Engineer: The target is a transcriptional regulator, possibly just one domain of it: MNPKIPTLTKAEEQVMQYLWTVKKGFLKDILEQFSTPKPHTNTVSTILKILIEKGYVNYTLQGRQHEYFPLISQKQYSGKSLSGLVENYFSGSYKNAVSFLVEKNELTVEDLELLLHELKNKR

The starting design is an antibody Fv: VH: EVQLVESGGGLVQPGGSLRLSCVASGFTIRKYEMNWVRQAPGKGLEWLSYIIPGGTFAYYADSVKGRFTISRDNAKNSMYLQMNSLRAEDTAVYYCVRFPLPFYLSSSSQILVSWGQGTLVTVSS VL: DIVMTQSPLSLPVTPGEPASISCRSSQSLLNLGNNYLDWYLQKPGQSPQLLIYLASNRASGVPDRFSGSGSGTDFTLKISRVEAEDVGVYYCMQNLQQSTFGQGTRLEIK

Here is the predicted structure of the unmutated complex.
């Protein structure tokens, strides 16, 4: 399974939110998302380098400029995927998540059998 | 004048639910991270949750994760805290708070930091 | 989570004398040239109010007898001459990641 997504600082998260908004863009497109006073160009480029190292961002070359794009979607970061929900609320344990739902009568053994049959038939 | 006004507190039984509201005036919450912080009687401050300006990501303290849900409605200049499965230890004054974003700290920090007056939630049988 | 530890938790002070409050974080708060550490004062019956931001900057309207210092994991709030209006609970808070508060330091006049 994929390793845990590295934790972001609030500054790194802010740059990611702007990149998710523009979907892809050059440094100037990300800078335009900031309210005045805008940060220095070097500050944002340093954060983008950190985000590349953390596996959140990559880029393509468009002429001499880097066009940045997210590698981790906003939904993945927010934990709305099943793996994110398990990580955030059950410490990465799918067994604990399923056990909790069964203990709360929110999921029955019959439900699990139906889900298993559906998974085996899915292409 | 900048104000945050909480409402929706009250007495609720353990296991119950309650929804808190926070209405901002004097600024628009659209560009700001918004936060909930609580303080149990005679105790210290405990941060609970924040929600980013776009409303698509929220983060929660371990003590409330899975039970509380923060949301915002930028059109109504409002933020909410849905509290489910309430426990006696959730008894506290709940504050709506604006903390500054990192890149805007060069401005006057008093303009960028705002606390509401708080709303009391009592969870008791 | 970043744990914030304050000392002392109770601080009786004679008016006119200095006071000092320590705050220690479990991780460095230094990021991109700034220390993301704020100090708040909660006076009796009031909401918290900002005193110091980014470790050392006084918020608007805060008297110059208040000063903040430190970097990385160790931070200090100093009051050069305590006045009666300084009574309350002082909290340090980190805002590098999801905010966390110290336990609070209750300053009392003795």
């Amino acid at each position: 399974m994929n390793p845990k997504i590295p934790t972001l600082t609030k500054a790194e998260e802010q740059v990611m939110q702007y990149l998710w908004t523009v979907k892809k863009g050059f440094l100037k497109d990300i800078l335009e998302q900031f309210s005045t006073p805008k940060p220095h160009t070097n500050t944002v480029s340093t954060i983008l380098k950190i985000l590349i190292e953390k596996g959140y961002v990559n880029y393509t070359l468009q002429g001499r400029q880097h066009e940045y794009f997210p590698l981790i979607s906003q939904k993945q970061y927010s934990g709305k995927s099943l793996s994110g929900l398990v990580e955030n609320y059950f410490s990465g344990s799918y067994k604990n998540a399923v056990s909790f739902l069964v203990e709360k009568n929110e999921l029955t053994v019959e439900d699990l059998e139906l889900l298993l049959h559906e998974l085996k038939n899915k292409r | 004048e900048v104000q945050l006004v909480e409402s929706g507190g009250g007495l609720v039984q353990p296991g119950g639910s309650l929804r808190l509201s926070c209405v901002a005036s004097g600024f628009t919450i659209r560009k700001y991270e918004m936060n909930w912080v609580r303080q149990a009687p005679g105790k210290g401050l405990e941060w609970l949750s924040y929600i980013i300006p776009g409303g698509t990501f929220a983060y929660y303290a371990d003590s409330v994760k899975g039970r509380f849900t923060i949301s915002r409605d930028n059109a109504k200049n409002s933020m909410y805290l849905q509290m489910n499965s309430l426990r006696a230890e959730d008894t506290a004054v709940y504050y709506c708070v604006r903390f500054p974003l990192p890149f805007y700290l060069s401005s006057s920090s008093q303009i960028l930091v705002s606390w509401g007056q708080g709303t009391l939630v009592t969870v008791s049988s | 989570d970043i744990v914030m530890t304050q000392s002392p938790l109770s601080l009786p002070v004679t008016p006119g004398e200095p006071a000092s409050i320590s705050c220690r974080s479990s991780q460095s708060l230094l990021n991109l040239g700034n220390n993301y550490l704020d100090w708040y004062l909660q006076k009796p019956g009031q909401s918290p109010q900002l005193l110091i931001y980014l470790a050392s900057n006084r918020a608007s309207g805060v008297p110059d007898r208040f000063s903040g210092s430190g970097s990385g994991t160790d931070f200090t709030l100093k009051i050069s001459r305590v006045e009666a209006e300084d009574v309350g609970v002082y909290y340090c808070m980190q805002n590098l990641q999801q905010s966390t508060f110290g336990q609070g330091t209750r300053l009392e006049i003795k």

How does it sit?

Analyst: All the structures and effects here come from computational prediction, not measurement. Numbering runs sequentially along each chain, with H: and L: marking the antibody's heavy and light chains; residues without a prefix are the target's.

The Fv sits over the helix carrying K10, E13 and Q14. K10 forms a salt bridge with H:E33 and hydrogen bonds with L:N95 and the backbone of L:L96, while H:Y50 and H:P102 lie against it. H:F57 rests on E13, Y77 and S78. From CDR-H3, H:F103 reaches into a largely nonpolar patch made of A11, Q14, F34, P39, T43 and I47.

Engineer: What does H:T56→V do?

Analyst: It is predicted to weaken binding. In CDR-H2, H:T56 hydrogen-bonds to Q74. Valine has a similar shape but no hydroxyl, so losing that bond is a plausible cause, though the mutant has no reliable pose to confirm it. The starting design remains the current lead.

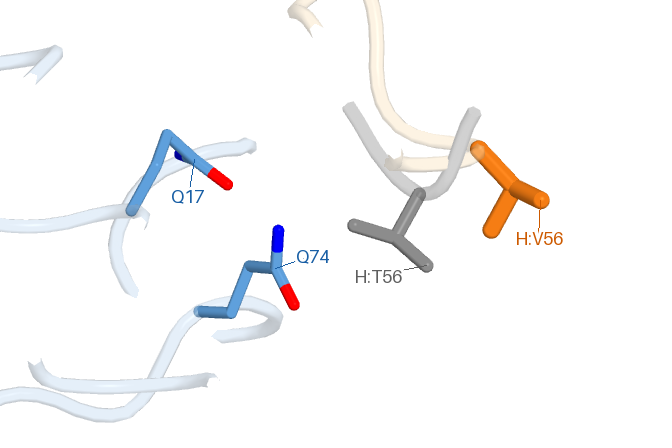
H:T56→V near Q17 and Q74, with the old side chain in gray, the new one in orange and target residues in blue. Throughout, dashed lines are the polar contacts of just the one model drawn; the description keeps to bonds found in a majority of the models.

Engineer: How about H:Y50→F, in the same loop?

Analyst: This mutant is expected to be a weaker binder, so tyrosine stays. H:Y50 lies against K10 and E13 and hydrogen-bonds to E13. Phenylalanine keeps the ring but cannot donate a bond to the carboxylate. That suggests the hydroxyl matters, although the mutant's placement is uncertain.

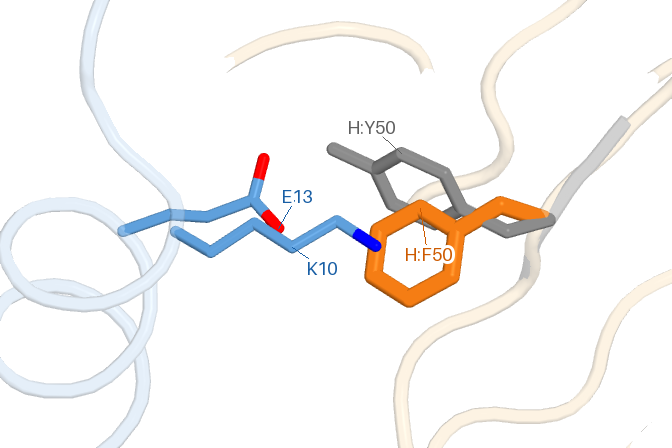
H:Y50→F laid onto the earlier design's pose, with K10 and E13.

Engineer: And H:F103→V?

Analyst: Predicted binding is about the same, and the swap is not kept. Valine is much smaller than the ring that spans the patch from A11 to I47, so the ring may be dispensable. Without a trustworthy pose, I can't say what valine touches.

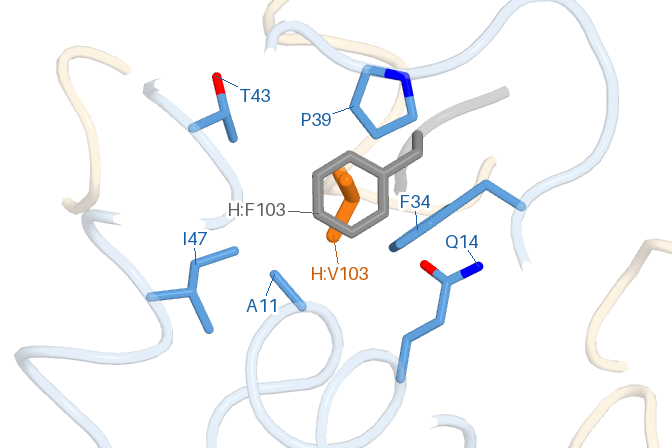
H:F103→V among A11, Q14, F34, P39, T43 and I47.

Engineer: What happens with L:L32→V/L:L96→W?

Analyst: The pair is predicted to weaken binding and is dropped. L:L32 in CDR-L1 touches I47, while L:L96 in CDR-L3 rests on T9 and shares a backbone hydrogen bond with K10. Valine may fall short of I47, or tryptophan may crowd T9. The pose is unresolved, and neither swap can be blamed alone.

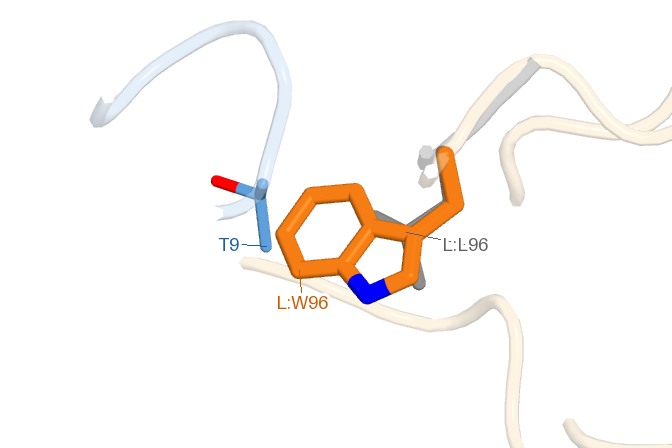
L:L96→W laid onto the earlier design's pose, beside T9.

Engineer: What about H:L101→Q in CDR-H3?

Analyst: Expected binding hardly moves, and the current lead stands. Leucine lies against Q14, whereas glutamine finds no lasting partner. Elsewhere, L:L32 picks up T46 and L:N95 stops packing against K10. The leucine contact seems to contribute little.

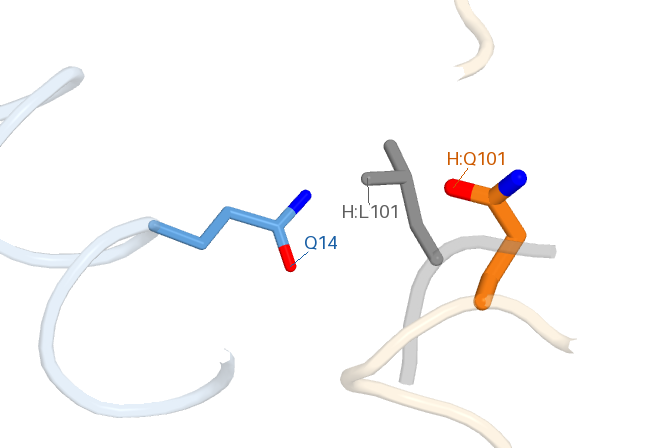
H:L101→Q next to Q14.

Engineer: Further along that loop, what does H:Y104→F/H:S107→N give?

Analyst: No real change in predicted binding, so neither is carried forward. H:Y104 leans on S35 and hydrogen-bonds to its backbone; phenylalanine loses that bond and only grazes Q14, S35 and P37. At H:107, serine brushes P37 and asparagine brushes K38 and H40. The tyrosine's bond looks expendable, unless the second swap masks its loss.

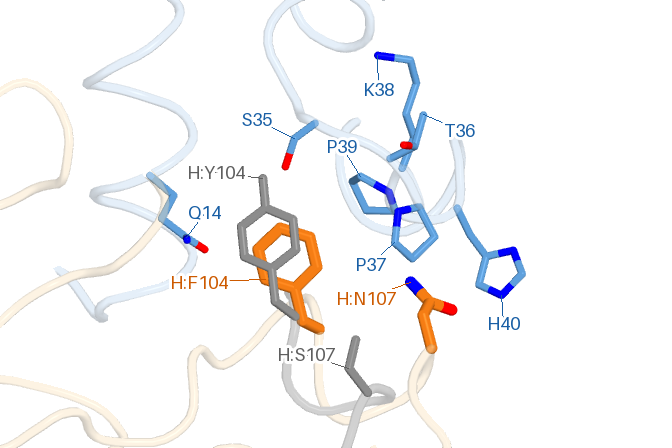
H:Y104→F/H:S107→N with Q14 and the target stretch from S35 to H40.

Engineer: And H:S107→K by itself?

Analyst: It is expected to bind about as well as the current lead, which stays. Serine only skims P37, and the lysine mutant cannot be placed with confidence. A position at the rim may simply let a long, charged side chain point into solvent.

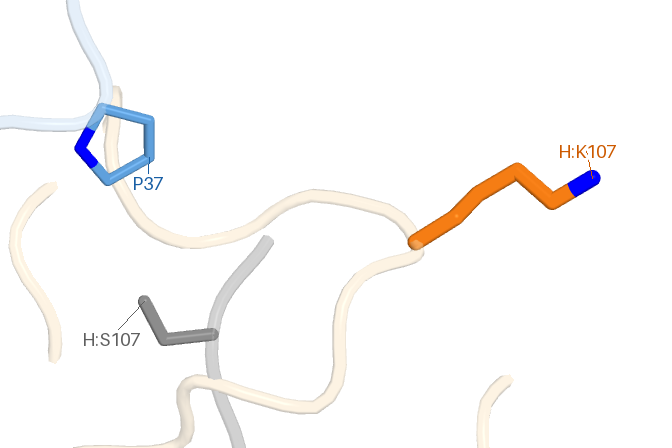
H:S107→K laid onto the earlier design's pose, near P37.

Engineer: What comes of H:Y59→I, in CDR-H2?

Analyst: This swap is predicted to strengthen binding, and the mutant becomes the current lead. Tyrosine has no consistent contact with the target, but isoleucine settles against Y77 and K80. L:Q97 also gains contact with T7. A compact, branched side chain probably fits better against the Y77 ring and the hydrocarbon stem of K80.

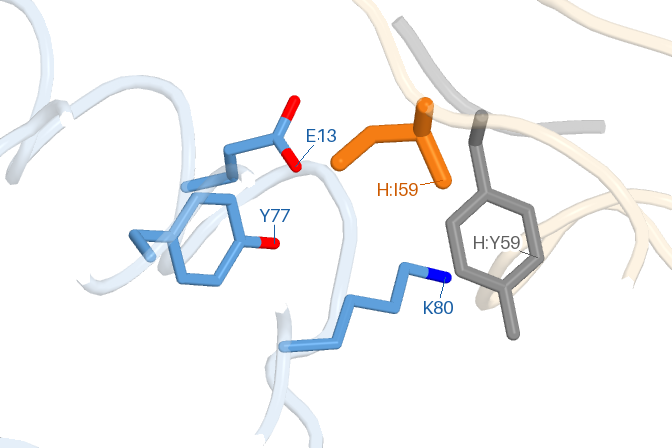
H:Y59→I with E13, Y77 and K80.

Engineer: On that background, how does H:L105→P/L:L32→I fare?

Analyst: A stronger binder is expected, and it takes over as the current lead. The contacts don't explain why. Neither residue at H:105 holds a steady contact in this comparison, and L:I32 touches T43 and I47 just as leucine does. The bond from H:T56 to Q74 and the contact of L:Q97 with T7 both disappear. Proline might stiffen CDR-H3, or isoleucine might fit more snugly, but the effects cannot be separated.

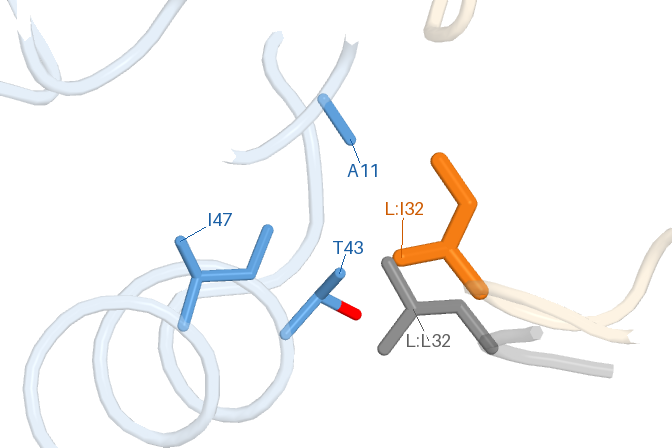
L:L32→I with A11, T43 and I47.

Engineer: What about H:P102→L/H:F103→L?

Analyst: Together they are predicted to weaken binding sharply, and both are discarded. H:L102 still meets K10 and A11, while H:L103 keeps A11, F34, P39 and I47 but loses Q14 and T43. H:Y50 no longer packs on E13, and H:F57 comes away from W20 and Q74. Gains appear too: H:K31 touches S35, H:T56 bonds to Q74, and L:N31 bonds to T9. Such scattered changes suggest a shifted fit, perhaps because proline no longer constrains the loop, though either swap could contribute.

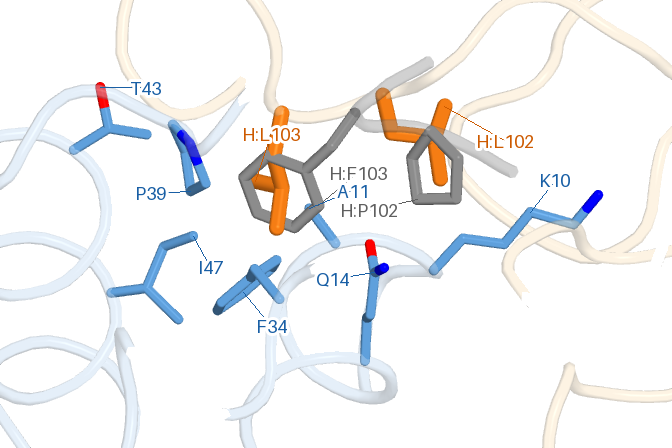
H:P102→L/H:F103→L among K10, A11, Q14, F34, P39, T43 and I47.

Engineer: In CDR-L1, what does L:N31→Y do?

Analyst: It is expected to make a stronger binder, and this is now the current lead. Asparagine scarcely reaches T9 and A11. Tyrosine lies against T9, E12 and I50 and hydrogen-bonds to E12. Its length probably lets it cover nonpolar surface while giving the carboxylate a partner. Alongside this, L:I32 trades T43 for T46, H:T56 regains its bond to Q74, and H:E33 comes close to the similarly charged E13.

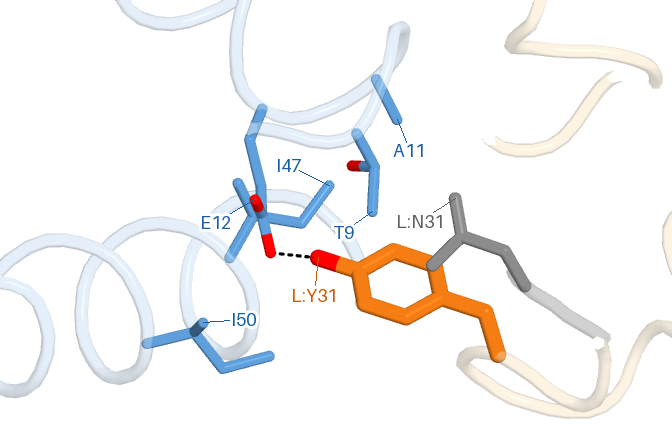
L:N31→Y with T9, A11, E12, I47 and I50.

Engineer: What is the effect of H:L101→P/H:F103→I?

Analyst: Binding is predicted to strengthen, so both swaps join the current lead. H:101 has no stable contact before or after, and H:I103 keeps the phenylalanine's partners except T43. H:P102 moves from A11 to Q14, and H:S106 forms new hydrogen bonds with the backbone of K38, including one from its own backbone. The pair may reshape CDR-H3 to lie better along the target's loop, but neither swap is isolated.

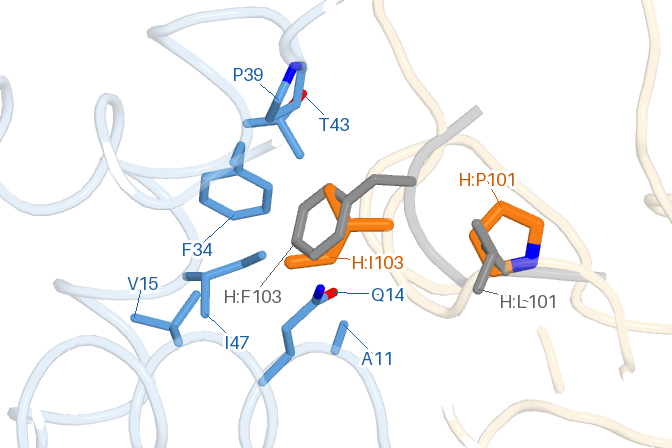
H:L101→P/H:F103→I among A11, Q14, V15, F34, P39, T43 and I47.

Engineer: How does L:L96→D compare?

Analyst: That mutant is expected to be a weaker binder, and leucine is retained. Aspartate keeps both the contact with T9 and the backbone bond to K10, and L:Q97 also reaches T9, so no lost contact accounts for the result. One possibility is the cost of partly shielding a charge from water where leucine sits comfortably.

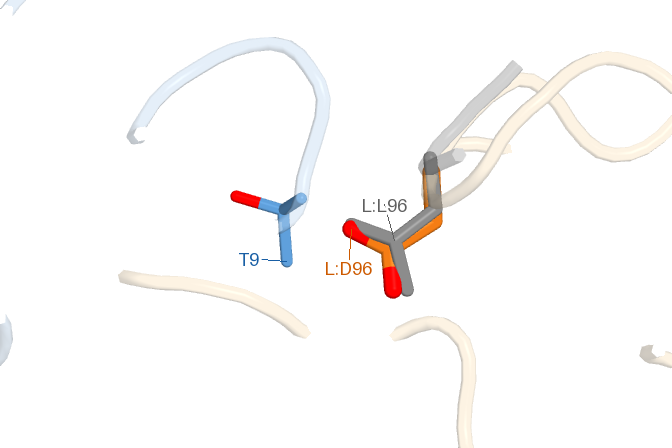
L:L96→D beside T9.

Engineer: And H:Y50→H/H:P102→L?

Analyst: A large loss of binding is predicted, leaving the current lead unchanged. The shorter histidine makes only glancing contact with K10 and E13, and the hydrogen bond to E13 is gone. H:L102 touches K10 and A11 where proline touches K10 and Q14, and H:K31 gains S35. Both steep predicted losses include H:P102→L, which casts suspicion on it, but it never appears alone, and the earlier H:Y50 swap is also unfavorable.

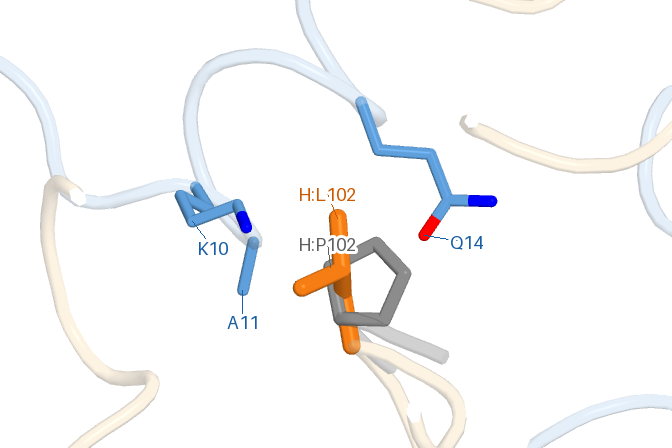
H:P102→L with K10, A11 and Q14.

Engineer: What about H:S107→D?

Analyst: Predicted binding stays essentially level, and serine is kept. Aspartate rests more fully against P37, without evident benefit. With lysine and aspartate both neutral in effect, this position seems indifferent to charge.

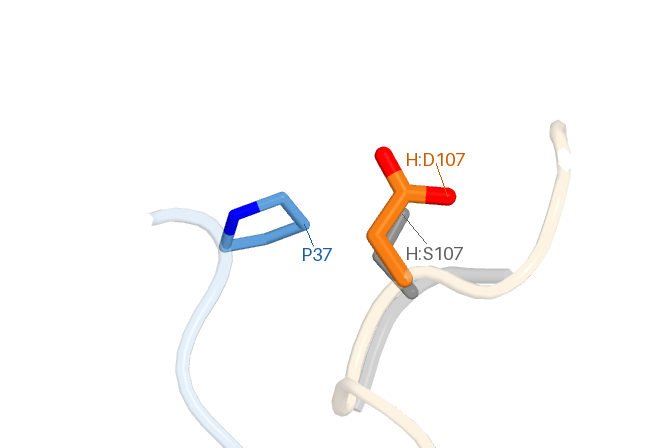
H:S107→D next to P37.

Engineer: Which design comes out best overall?

Analyst: The one carrying H:Y59→I/H:L101→P/H:F103→I/H:L105→P/L:N31→Y/L:L32→I. It is expected to be a much stronger binder than the start, and its interface is predicted with confidence: VH: EVQLVESGGGLVQPGGSLRLSCVASGFTIRKYEMNWVRQAPGKGLEWLSYIIPGGTFAIYADSVKGRFTISRDNAKNSMYLQMNSLRAEDTAVYYCVRFPPPIYPSSSSQILVSWGQGTLVTVSS VL: DIVMTQSPLSLPVTPGEPASISCRSSQSLLYIGNNYLDWYLQKPGQSPQLLIYLASNRASGVPDRFSGSGSGTDFTLKISRVEAEDVGVYYCMQNLQQSTFGQGTRLEIK

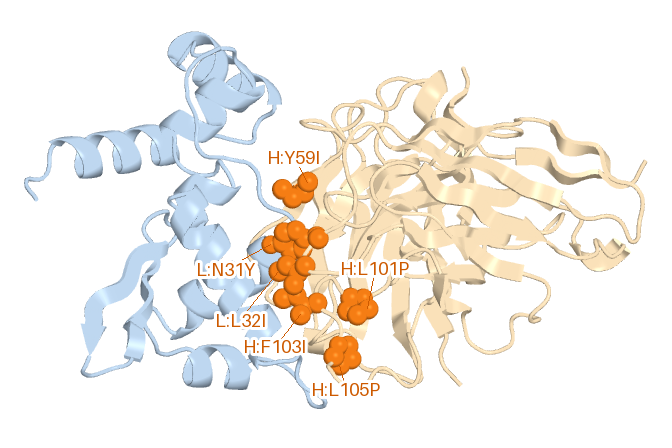
The whole final complex, with the target in pale blue, the binder in pale orange and side chains that differ from the start as orange spheres.

Engineer: So what does this target want from a binder?

Analyst: The predictions favor surrounding K10 with an acidic partner at H:E33, hydrogen bonds from L:N95, L:S99 and the L:L96 backbone, and packing from H:P102. They favor tyrosines that both pack against and bond to the nearby glutamates: H:Y50 for E13 and L:Y31 for E12.

The nonpolar surface suits branched hydrophobic residues, with H:I103 against A11, F34, P39 and I47, and L:I32 against T46, I47 and I50. A proline-rich CDR-H3 goes with H:P105 resting on P37 and H:S106 bonding to the K38 backbone, though those prolines and isoleucines arrive in paired swaps. On the other flank, the best design keeps H:F57 on Y77 and a hydroxyl at H:56 for Q74. Isoleucine is favored over tyrosine at H:59, although its contacts are not prominent in the final model.

The predictions argue against removing the hydroxyls at H:50 and H:56 or putting aspartate at L:96. Less certainly, they also disfavor tryptophan at L:96 and leucine in place of H:P102. Changing H:107 offers little predicted gain.